# Fitting a nanobody to a NIPSNAP domain

A lone tyrosine on a β-strand stands out in this site, among helices and loops rich in glutamate. The target is a NIPSNAP domain-containing protein from Bacilli, possibly one domain of it, and the binder is a 121-residue nanobody. All structures and outcomes here are inferred by computation, and none is measured.

Target: MEVRLTKYRIKEGKSKRVDEWMDMLNENMDKVLIILKNENLYVETMFREKSSDGEFLYWYAIKGREVEVELTEEETNNKNEIIKKHMEFWEECIVPEEQPVINTEVVMIPKNIQEKMN

Starting binder: QVQLQESGGGLVQAGGSLRLSCAASGRNLSLYMMGWFRQAPGTEREFVAAIAVLLDRRYYADSVKGRFTISIDKAKNTVYLQMNSLKPEDTAVYYCAAERWWLGQGRPDYWGQGTQVTVSS

In silico complex, binder last:
């Protein structure tokens, strides 16, 4: 099990496009969940911060070991559609190469919950 | 788990050509940014080329544009780096790398063992 937090800088003038990006993910949650299943992601949360230093997107994830997942052709097409849109928003909205590693210090998950995360 | 195995390195004279191959096993590459990095002794590992497999979009370092071409054979799960007009400055260990794009980490998740390319003057 891996817990990661990554900080990304949003390009100047792209705040509204990031709104549309988040709307796209929220409106397509059923397809997004296929992606999480395929990647064995248990939790994924995106946070946005606006400050005097800029606008940032934080990406928090709890990921299990890679597993082999069989998807139907429909599931595969649906997830690929969302991944494509996601990559396009990413390239438009995110400043490349400003992604510092944020160290994970402590992961606190109650045992009964952690047992559901293989 | 993705395993990456490079091949095709060797010794070549300046102006010559080599084609590197990177065979991937374990998973379909459609969700990956596949790429090549290189490292000469005493230097940091540097980006060479990448392909966003799902989008079929290619990226190159300025030092190799017009000389190197990245490609993929999806049926063989294999990425290639065609290197033309080689210069002594291209001498390095070349690493194949894979980044799972959906996670957006900005760093490769998997690395190959590397293959030596030596360009003699």
């Amino acid at each position: 099990m891996e817990v990661r937090l990554t900080k990304y800088r949003i390009k100047e003038g792209k705040s509204k496009r990031v709104d549309e990006w988040m709307d796209m993910l929220n409106e397509n949650m059923d397809k997004v969940l296929i992606i999480l299943k395929n990647e064995n992601l248990y939790v994924e949360t995106m946070f946005r911060e606006k400050s005097s230093d800029g606008e940032f997107l934080y990406w928090y994830a709890i990921k299990g070991r890679e597993v082999e997942v069989e998807l139907t052709e429909e599931e595969t097409n649906n997830k690929n559609e969302i991944i494509k849109k996601h990559m396009e928003f990413w390239e438009e909205c995110i400043v490349p190469e400003e992604q510092p590693v944020i160290n994970t210090e402590v992961v606190m998950i109650p045992k009964n919950i952690q047992e559901k995360m293989n | 788990q993705v395993q990456l195995q490079e091949s095709g390195g060797g010794l070549v004279q300046a102006g010559g050509s080599l084609r590197l191959s990177c065979a991937a096993s374990g998973r379909n590459l459609s969700l990956y940014m596949m790429g090549w990095f290189r490292q000469a002794p005493g230097t940091e590992r540097e980006f060479v080329a990448a392909i966003a497999v799902l989008l079929d979009r290619r990226y190159y370092a300025d030092s190799v544009k017009g000389r190197f071409t990245i490609s993929i054979d999806k049926a063989k799960n294999t990425v290639y780096l065609q290197m033309n007009s080689l210069k002594p400055e291209d001498t390095a260990v070349y690493y194949c790398a894979a980044e799972r794009w959906w996670l957006g980490q900005g760093r490769p998740d998997y690395w190959g063992q590397g293959t030596q390319v030596t360009v003699s003057s």

Numbering is sequential along each chain, with no antibody scheme. Replacements always belong to the binder, whose three variable loops are CDR1, CDR2 and CDR3.

## Variant 1

Problem: Do L103R and Y110N, both in CDR3, improve on the starting binder?

Solution: The variant is inferior by the score. Neither it nor the starting binder settles into a reliable pose, so contacts cannot explain the difference. The starting binder stays.

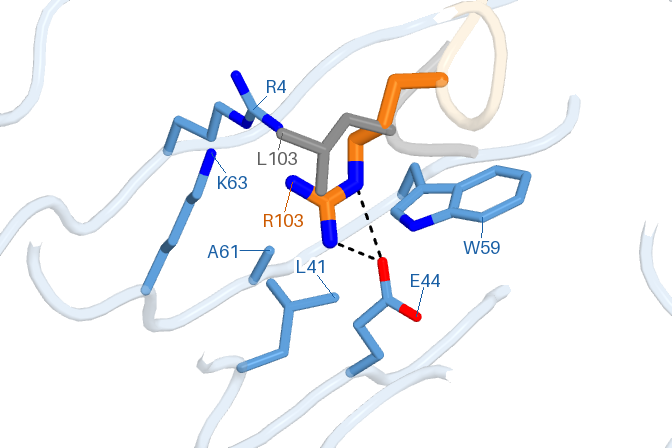
L103R near target Arg4, Trp59 and Ala61, with the old side chain gray, the new one orange and target residues blue. In every panel, a dashed line is a polar contact in that particular model; the text counts only contacts that most of the models share.

## Variant 2

Problem: What happens with R57S in CDR2 and R100K in CDR3?

Solution: By the score, this pair is superior, and it becomes the best design so far. A credible pose appears, in which binder Ser57 hydrogen-bonds to target Glu91 and binder Lys100 forms salt bridges with target Glu39 and Glu66. Both suit an acidic surface, but their contributions cannot be separated.

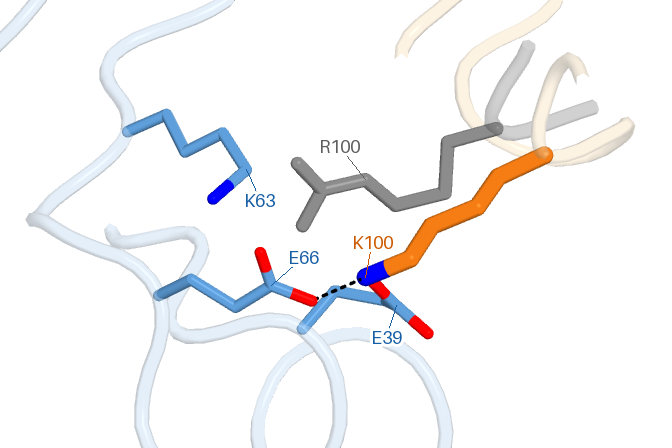
R100K with target Glu39, Lys63 and Glu66.

## Variant 3

Problem: How do K100R and L103K, both in CDR3, compare with variant 2?

Solution: They are inferior by the score and are dropped. The pose becomes uncertain, leaving no dependable counterpart to Lys100's salt bridges or Leu103's packing against target Leu41 and Lys63. Putting a positive charge near that lysine may be costly, though either replacement could be responsible.

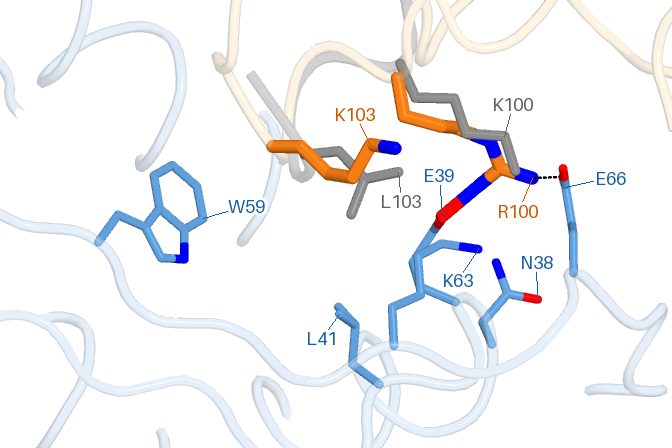
L103K and K100R with target Glu39, Leu41, Lys63 and Glu66.

## Variant 4

Problem: What follows from Y32I in CDR1 and Q105P in CDR3?

Solution: The result is superior by the score, and both replacements carry forward. Binder Tyr32 has no stable contact, whereas Ile32 rests against target Ile83 and Met87. Binder Gln105 hydrogen-bonds to target Arg4; Pro105 instead meets Met87 and Trp90 and makes a backbone hydrogen bond to Tyr8.

Compact nonpolar side chains plausibly suit this hydrophobic helical face. The pose also shifts, with binder Ser30 gaining a hydrogen bond to target Lys79, so the benefit may be spread widely.

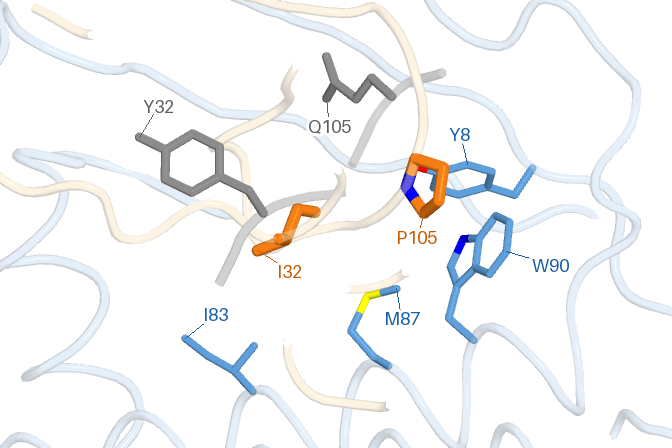
Q105P and Y32I with target Tyr8, Ile83, Met87 and Trp90, the old binder laid onto the new pose.

## Variant 5

Problem: How does the binder fare with L29D in CDR1, L54F in CDR2, and W101V and R107Y in CDR3?

Solution: Superior by the score, this variant becomes the best design so far. Binder Asp29 gains contacts that leucine lacks, bridging to target Lys79 and hydrogen-bonding to Asn38, although it lies near the like-charged Glu39. Binder Phe54 extends leucine's contact with target Ile83 to Asn80 and Lys84.

As the pose shifts, binder Val101 lies against target Glu39 and Ile83, and binder Trp102 occupies the patch around target Leu41 and Ala61 where Trp101 sat. Binder Tyr107 gives up arginine's salt bridge to target Glu2 but packs against Arg4 without charge repulsion. No single replacement can be credited.

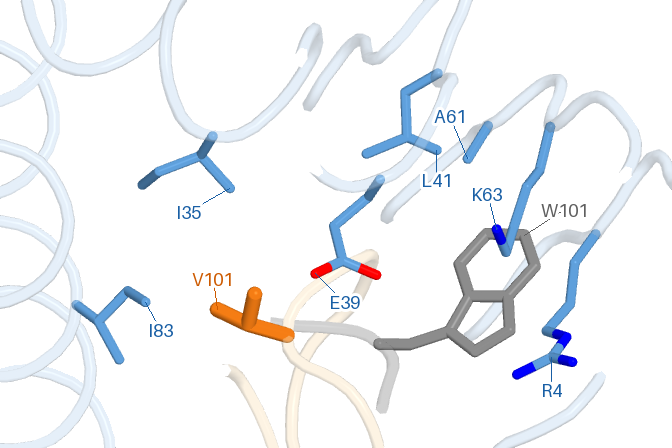
W101V with target Arg4, Glu39, Leu41, Ala61, Lys63 and Ile83.

## Variant 6

Problem: What do F54W and Y59H in CDR2 achieve alongside L103Y and G106D in CDR3?

Solution: The combination is far inferior by the score, so variant 5 stays. Binder Trp54 keeps phenylalanine's partners, but His59 loses tyrosine's hydrogen bond to target Glu91. Binder Tyr103 trades packing on target Trp59 and Ala61 for hydrogen bonds to Glu2, Arg4 and Tyr8. Binder Asp106, like glycine, only grazes the target, but brings negative charge near its Glu98. The new polar contacts apparently do not offset these costs.

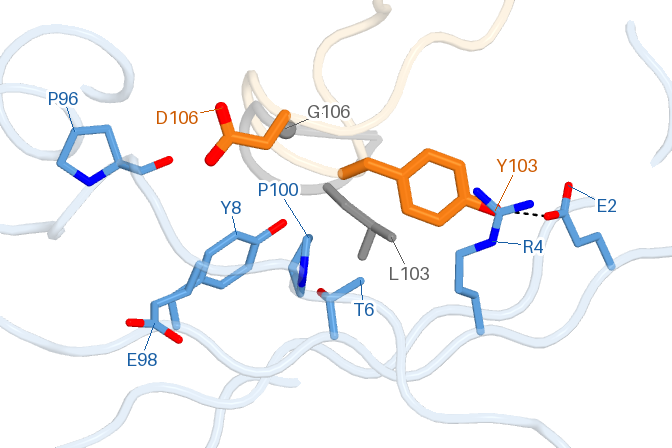
L103Y and G106D with target Glu2, Arg4, Tyr8, Glu98 and Pro100.

## Variant 7

Problem: Is anything gained from L55V in CDR2 and G104H in CDR3?

Solution: The score rates the variant inferior, and it is set aside. Binder Leu55 spans target Lys84, Met87, Glu88 and Glu91, while the shorter valine reaches only Met87 and Glu88. Binder His104 hydrogen-bonds to target Arg4 and Tyr8, in place of glycine's backbone bond to Tyr8. Reduced coverage of the helix is one plausible cause.

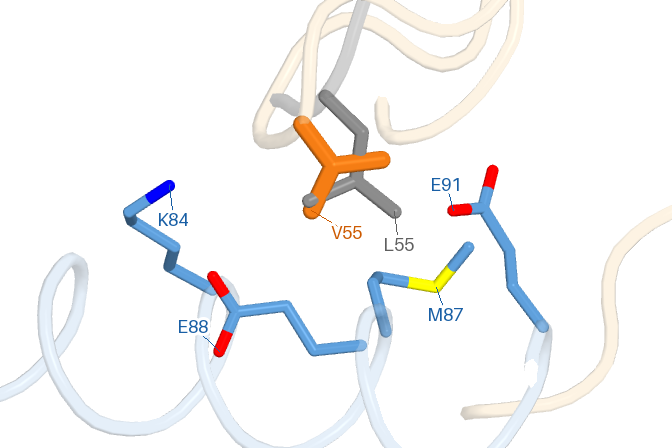
L55V with target Lys84, Met87, Glu88 and Glu91.

## Variant 8

Problem: What is the effect of F54R and Y59A, both in CDR2?

Solution: This variant is far inferior by the score and is discarded. No trustworthy pose remains. Arginine at binder position 54 would put positive charge near target Lys84 where a ring had packed, and alanine cannot supply Tyr59's hydrogen bond to target Glu91. Either could undermine the fit.

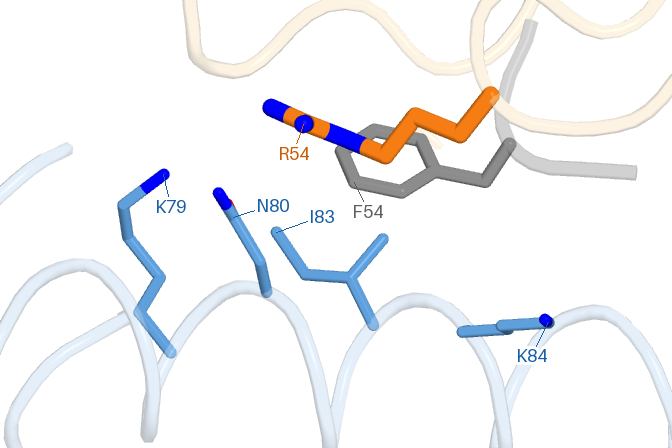
F54R with target Lys79, Asn80, Ile83 and Lys84, the variant laid onto the earlier design's pose.

## Variant 9

Problem: How does I32N in CDR1 perform with the reversions F54L, S57R and Y107R?

Solution: By the score it is far inferior, leaving variant 5 in place. Binder Asn32 only brushes target Met87, where isoleucine packs. Binder Leu54 loses target Lys84, and binder Arg107 no longer packs on target Arg4. Binder Asp29 and Ser30 also release target Lys79. A salt bridge from binder Arg57 to target Glu91, replacing serine's hydrogen bond, seems insufficient compensation.

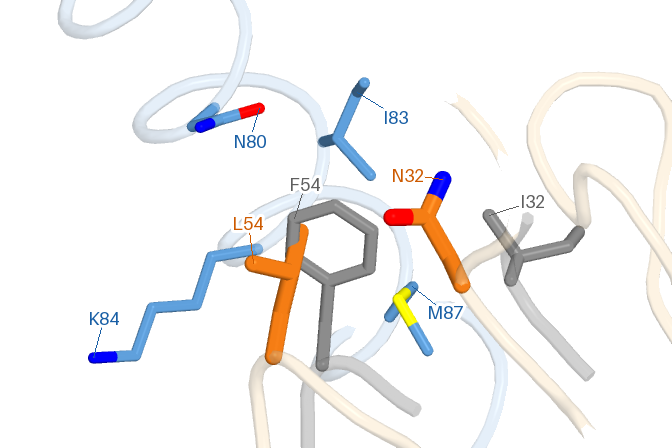
F54L and I32N with target Asn80, Ile83, Lys84 and Met87.

## Variant 10

Problem: What does P105F in CDR3 do by itself?

Solution: Phenylalanine proves inferior by the score, and proline stays. Binder Phe105 retains the contacts with target Tyr8, Met87 and Trp90 and adds His86, while binder Phe54 slips off target Lys84. The local contacts do not explain the decline. Proline's rigidity may help shape the loop, or the larger ring may displace the binder.

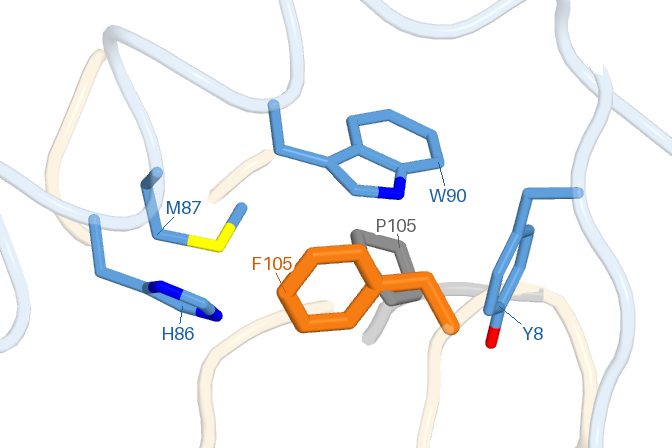
P105F with target Tyr8, His86, Met87 and Trp90.

## Variant 11

Problem: Where do S30K in CDR1 and W102Y in CDR3 lead?

Solution: They give a variant far inferior by the score, and neither is kept. Binder Ser30 hydrogen-bonds to target Asn38, Glu39 and Lys79, but lysine retains only Asn38. Binder Trp102 covers target Glu2, Arg4, Leu41, Ala61 and Lys63; tyrosine leaves them for Ile35, Ile83 and His86. The broad indole probably fits the original patch better, though the lost serine bonds may matter too.

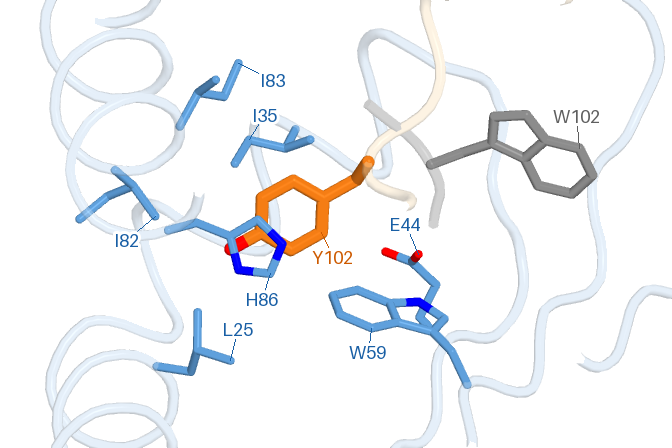
W102Y with target Leu25, Ile35, Trp59, Ile83 and His86.

## Variant 12

Problem: How do I32F in CDR1 and G104L in CDR3 affect the design?

Solution: The score marks them far inferior, and variant 5 stands. Binder Phe32 meets target Met87, as isoleucine does. Binder Leu104 packs among target Tyr8, Trp59 and Trp90 but lacks glycine's backbone hydrogen bond to Tyr8. Histidine here also loses that backbone bond, suggesting that the loop needs glycine's small size or flexibility. Neither test isolates the position.

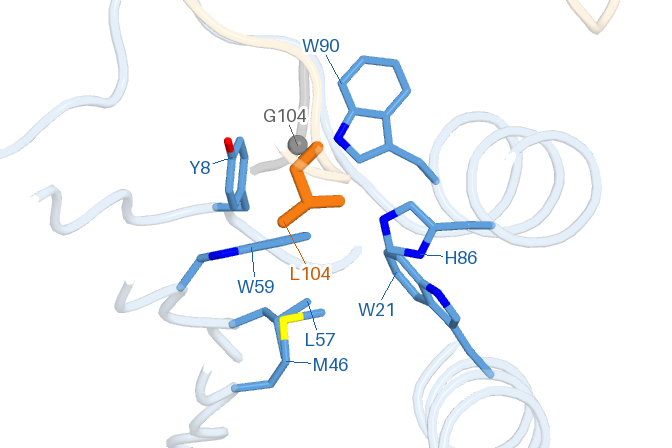
G104L with target Tyr8, Trp59, His86 and Trp90.

## Variant 13

Problem: What results from I32Y in CDR1, F54L and Y59K in CDR2, and Y110H in CDR3?

Solution: Far inferior by the score, the set is dropped. Binder Tyr32 adds target Ile83 to its Met87 contact, and binder His110 preserves the hydrogen bond to target Glu66. However, binder Leu54 loses target Lys84, and binder Lys59 makes no lasting contact, despite a charge that could complement target Glu91. CDR1 also loses its side-chain links to target Lys79. These losses plausibly add up.

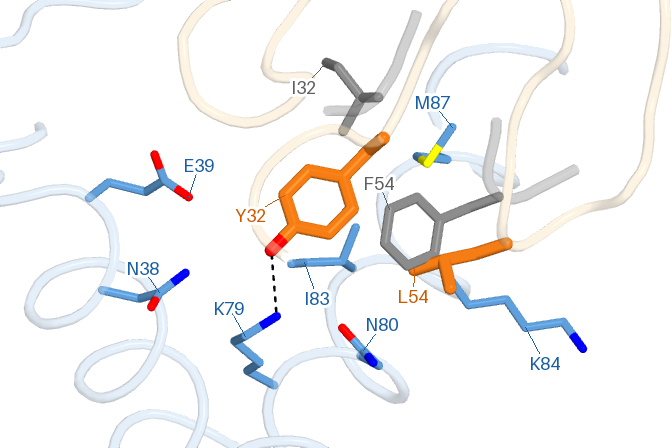
F54L and I32Y with target Lys79, Asn80, Ile83, Lys84 and Met87.

## Variant 14

Problem: How does the design respond to F54H in CDR2 and L103D in CDR3?

Solution: The variant is far inferior by the score and goes no further. Binder His54 loses target Asn80. Binder Asp103 forms a salt bridge with target Arg4 and still touches Trp59, but loses leucine's contact with Ala61. Binder Pro105's backbone bond to target Tyr8 disappears too. Shedding water from a carboxylate on this partly hydrophobic sheet may cost more than the bridge returns.

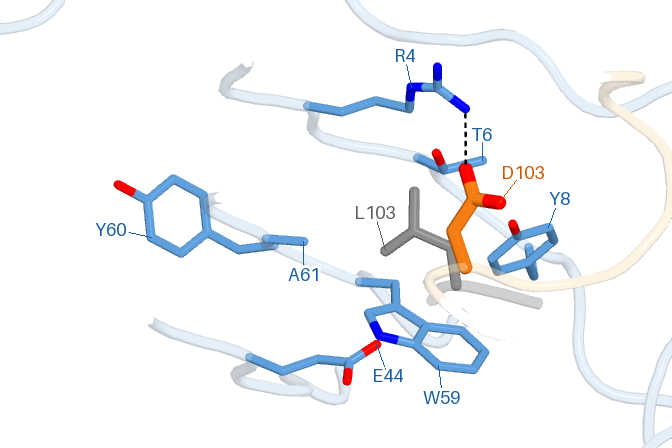
L103D with target Arg4, Tyr8, Glu44, Trp59 and Ala61.

## Variant 15

Problem: What does K100R in CDR3 do alone?

Solution: Arginine is superior by the score and carries forward. Binder Arg100 keeps lysine's salt bridge to target Glu39 and adds packing against it, despite lying near the positive Lys63. Binder Arg27 gains contact with target Glu68, while binder Ser30 loses its bond to target Glu39.

The flat guanidinium group may fit this pose better. The same replacement appears in inferior variant 3, but with L103K and before the pose shifts, so context seems to matter.

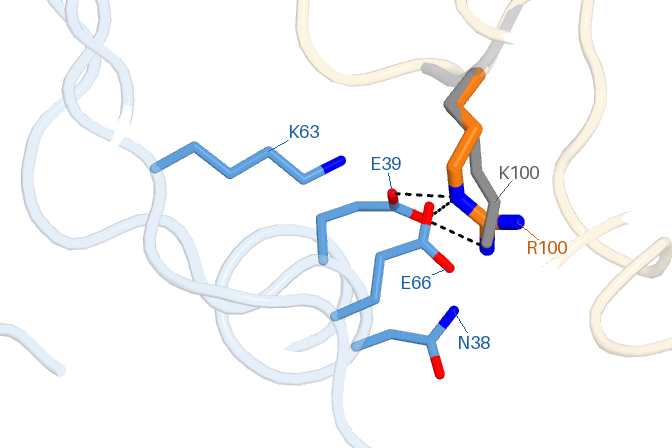
K100R with target Asn38, Glu39, Lys63 and Glu66.

## Variant 16

Problem: How do F54W and L55F in CDR2 compare with variant 15?

Solution: By the score the pair is far inferior, and variant 15 stays. Binder Trp54 loses target Lys84, while binder Phe55 touches the same helix residues as leucine. Binder Arg27 loses its bond to the backbone of target Val67. These modest changes hardly explain the size of the decline; two enlarged neighbors may crowd the helix.

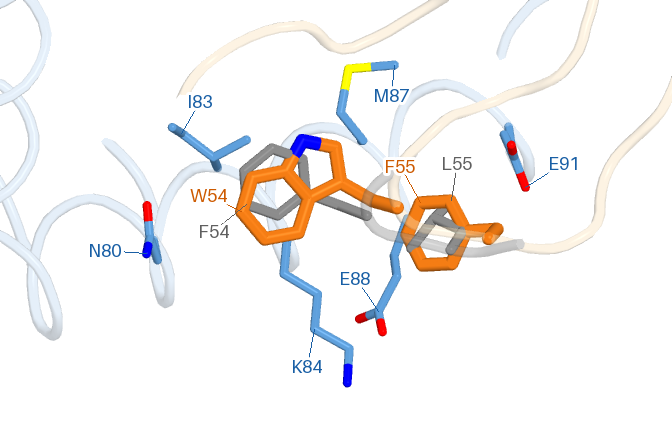
L55F and F54W with target Asn80, Ile83, Lys84, Met87, Glu88 and Glu91.

## The final design

Variant 15 is the overall best, far superior to the start by the score, with a confidently predicted interface. It carries L29D, Y32I, L54F, R57S, W101V, Q105P and R107Y, and position 100 is arginine again.

Final binder: QVQLQESGGGLVQAGGSLRLSCAASGRNDSLIMMGWFRQAPGTEREFVAAIAVFLDSRYYADSVKGRFTISIDKAKNTVYLQMNSLKPEDTAVYYCAAERVWLGPGYPDYWGQGTQVTVSS

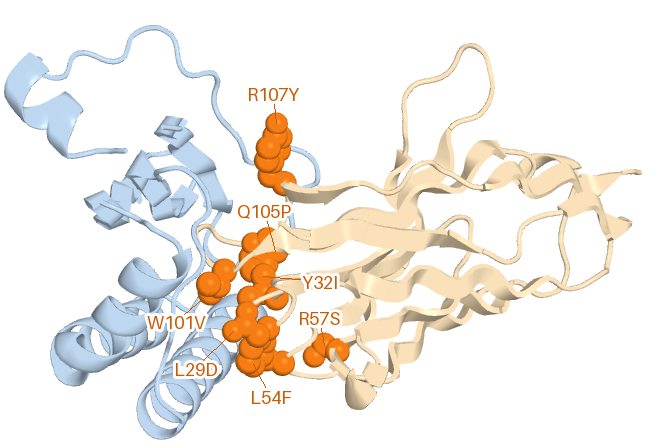
The final complex, with the target pale blue, the binder pale orange and side chains that differ from the start as orange spheres.

## What this target wants

Along the target helix from Asn80 to Glu91, the predictions favor hydrophobic binder side chains of particular sizes: Ile32 on Met87, Phe54 on Ile83 and Lys84, Leu55 alongside, and Val101 on Ile83. Over the target's sheet, they favor binder Trp102 and Leu103, with Tyr107 against target Arg4. Binder Gly104 and Pro105 present their backbone to target Tyr8, and the proline also packs on target Trp90.

Around this core, the predictions favor matched polar groups: binder Asp29 and Ser30 at target Lys79, Ser57 and Tyr59 at target Glu91, and Arg100 at target Glu39. Binder Arg27, Asp109 and Tyr110 add links to target Asn38, Arg4 and Glu66, respectively.

They disfavor charge at binder position 103, side chains at 104, phenylalanine at 105, and departures from Phe54 or Tyr59. Only the preferences for Pro105 over phenylalanine and Arg100 over lysine rest on single replacements; the others are inferred from combinations.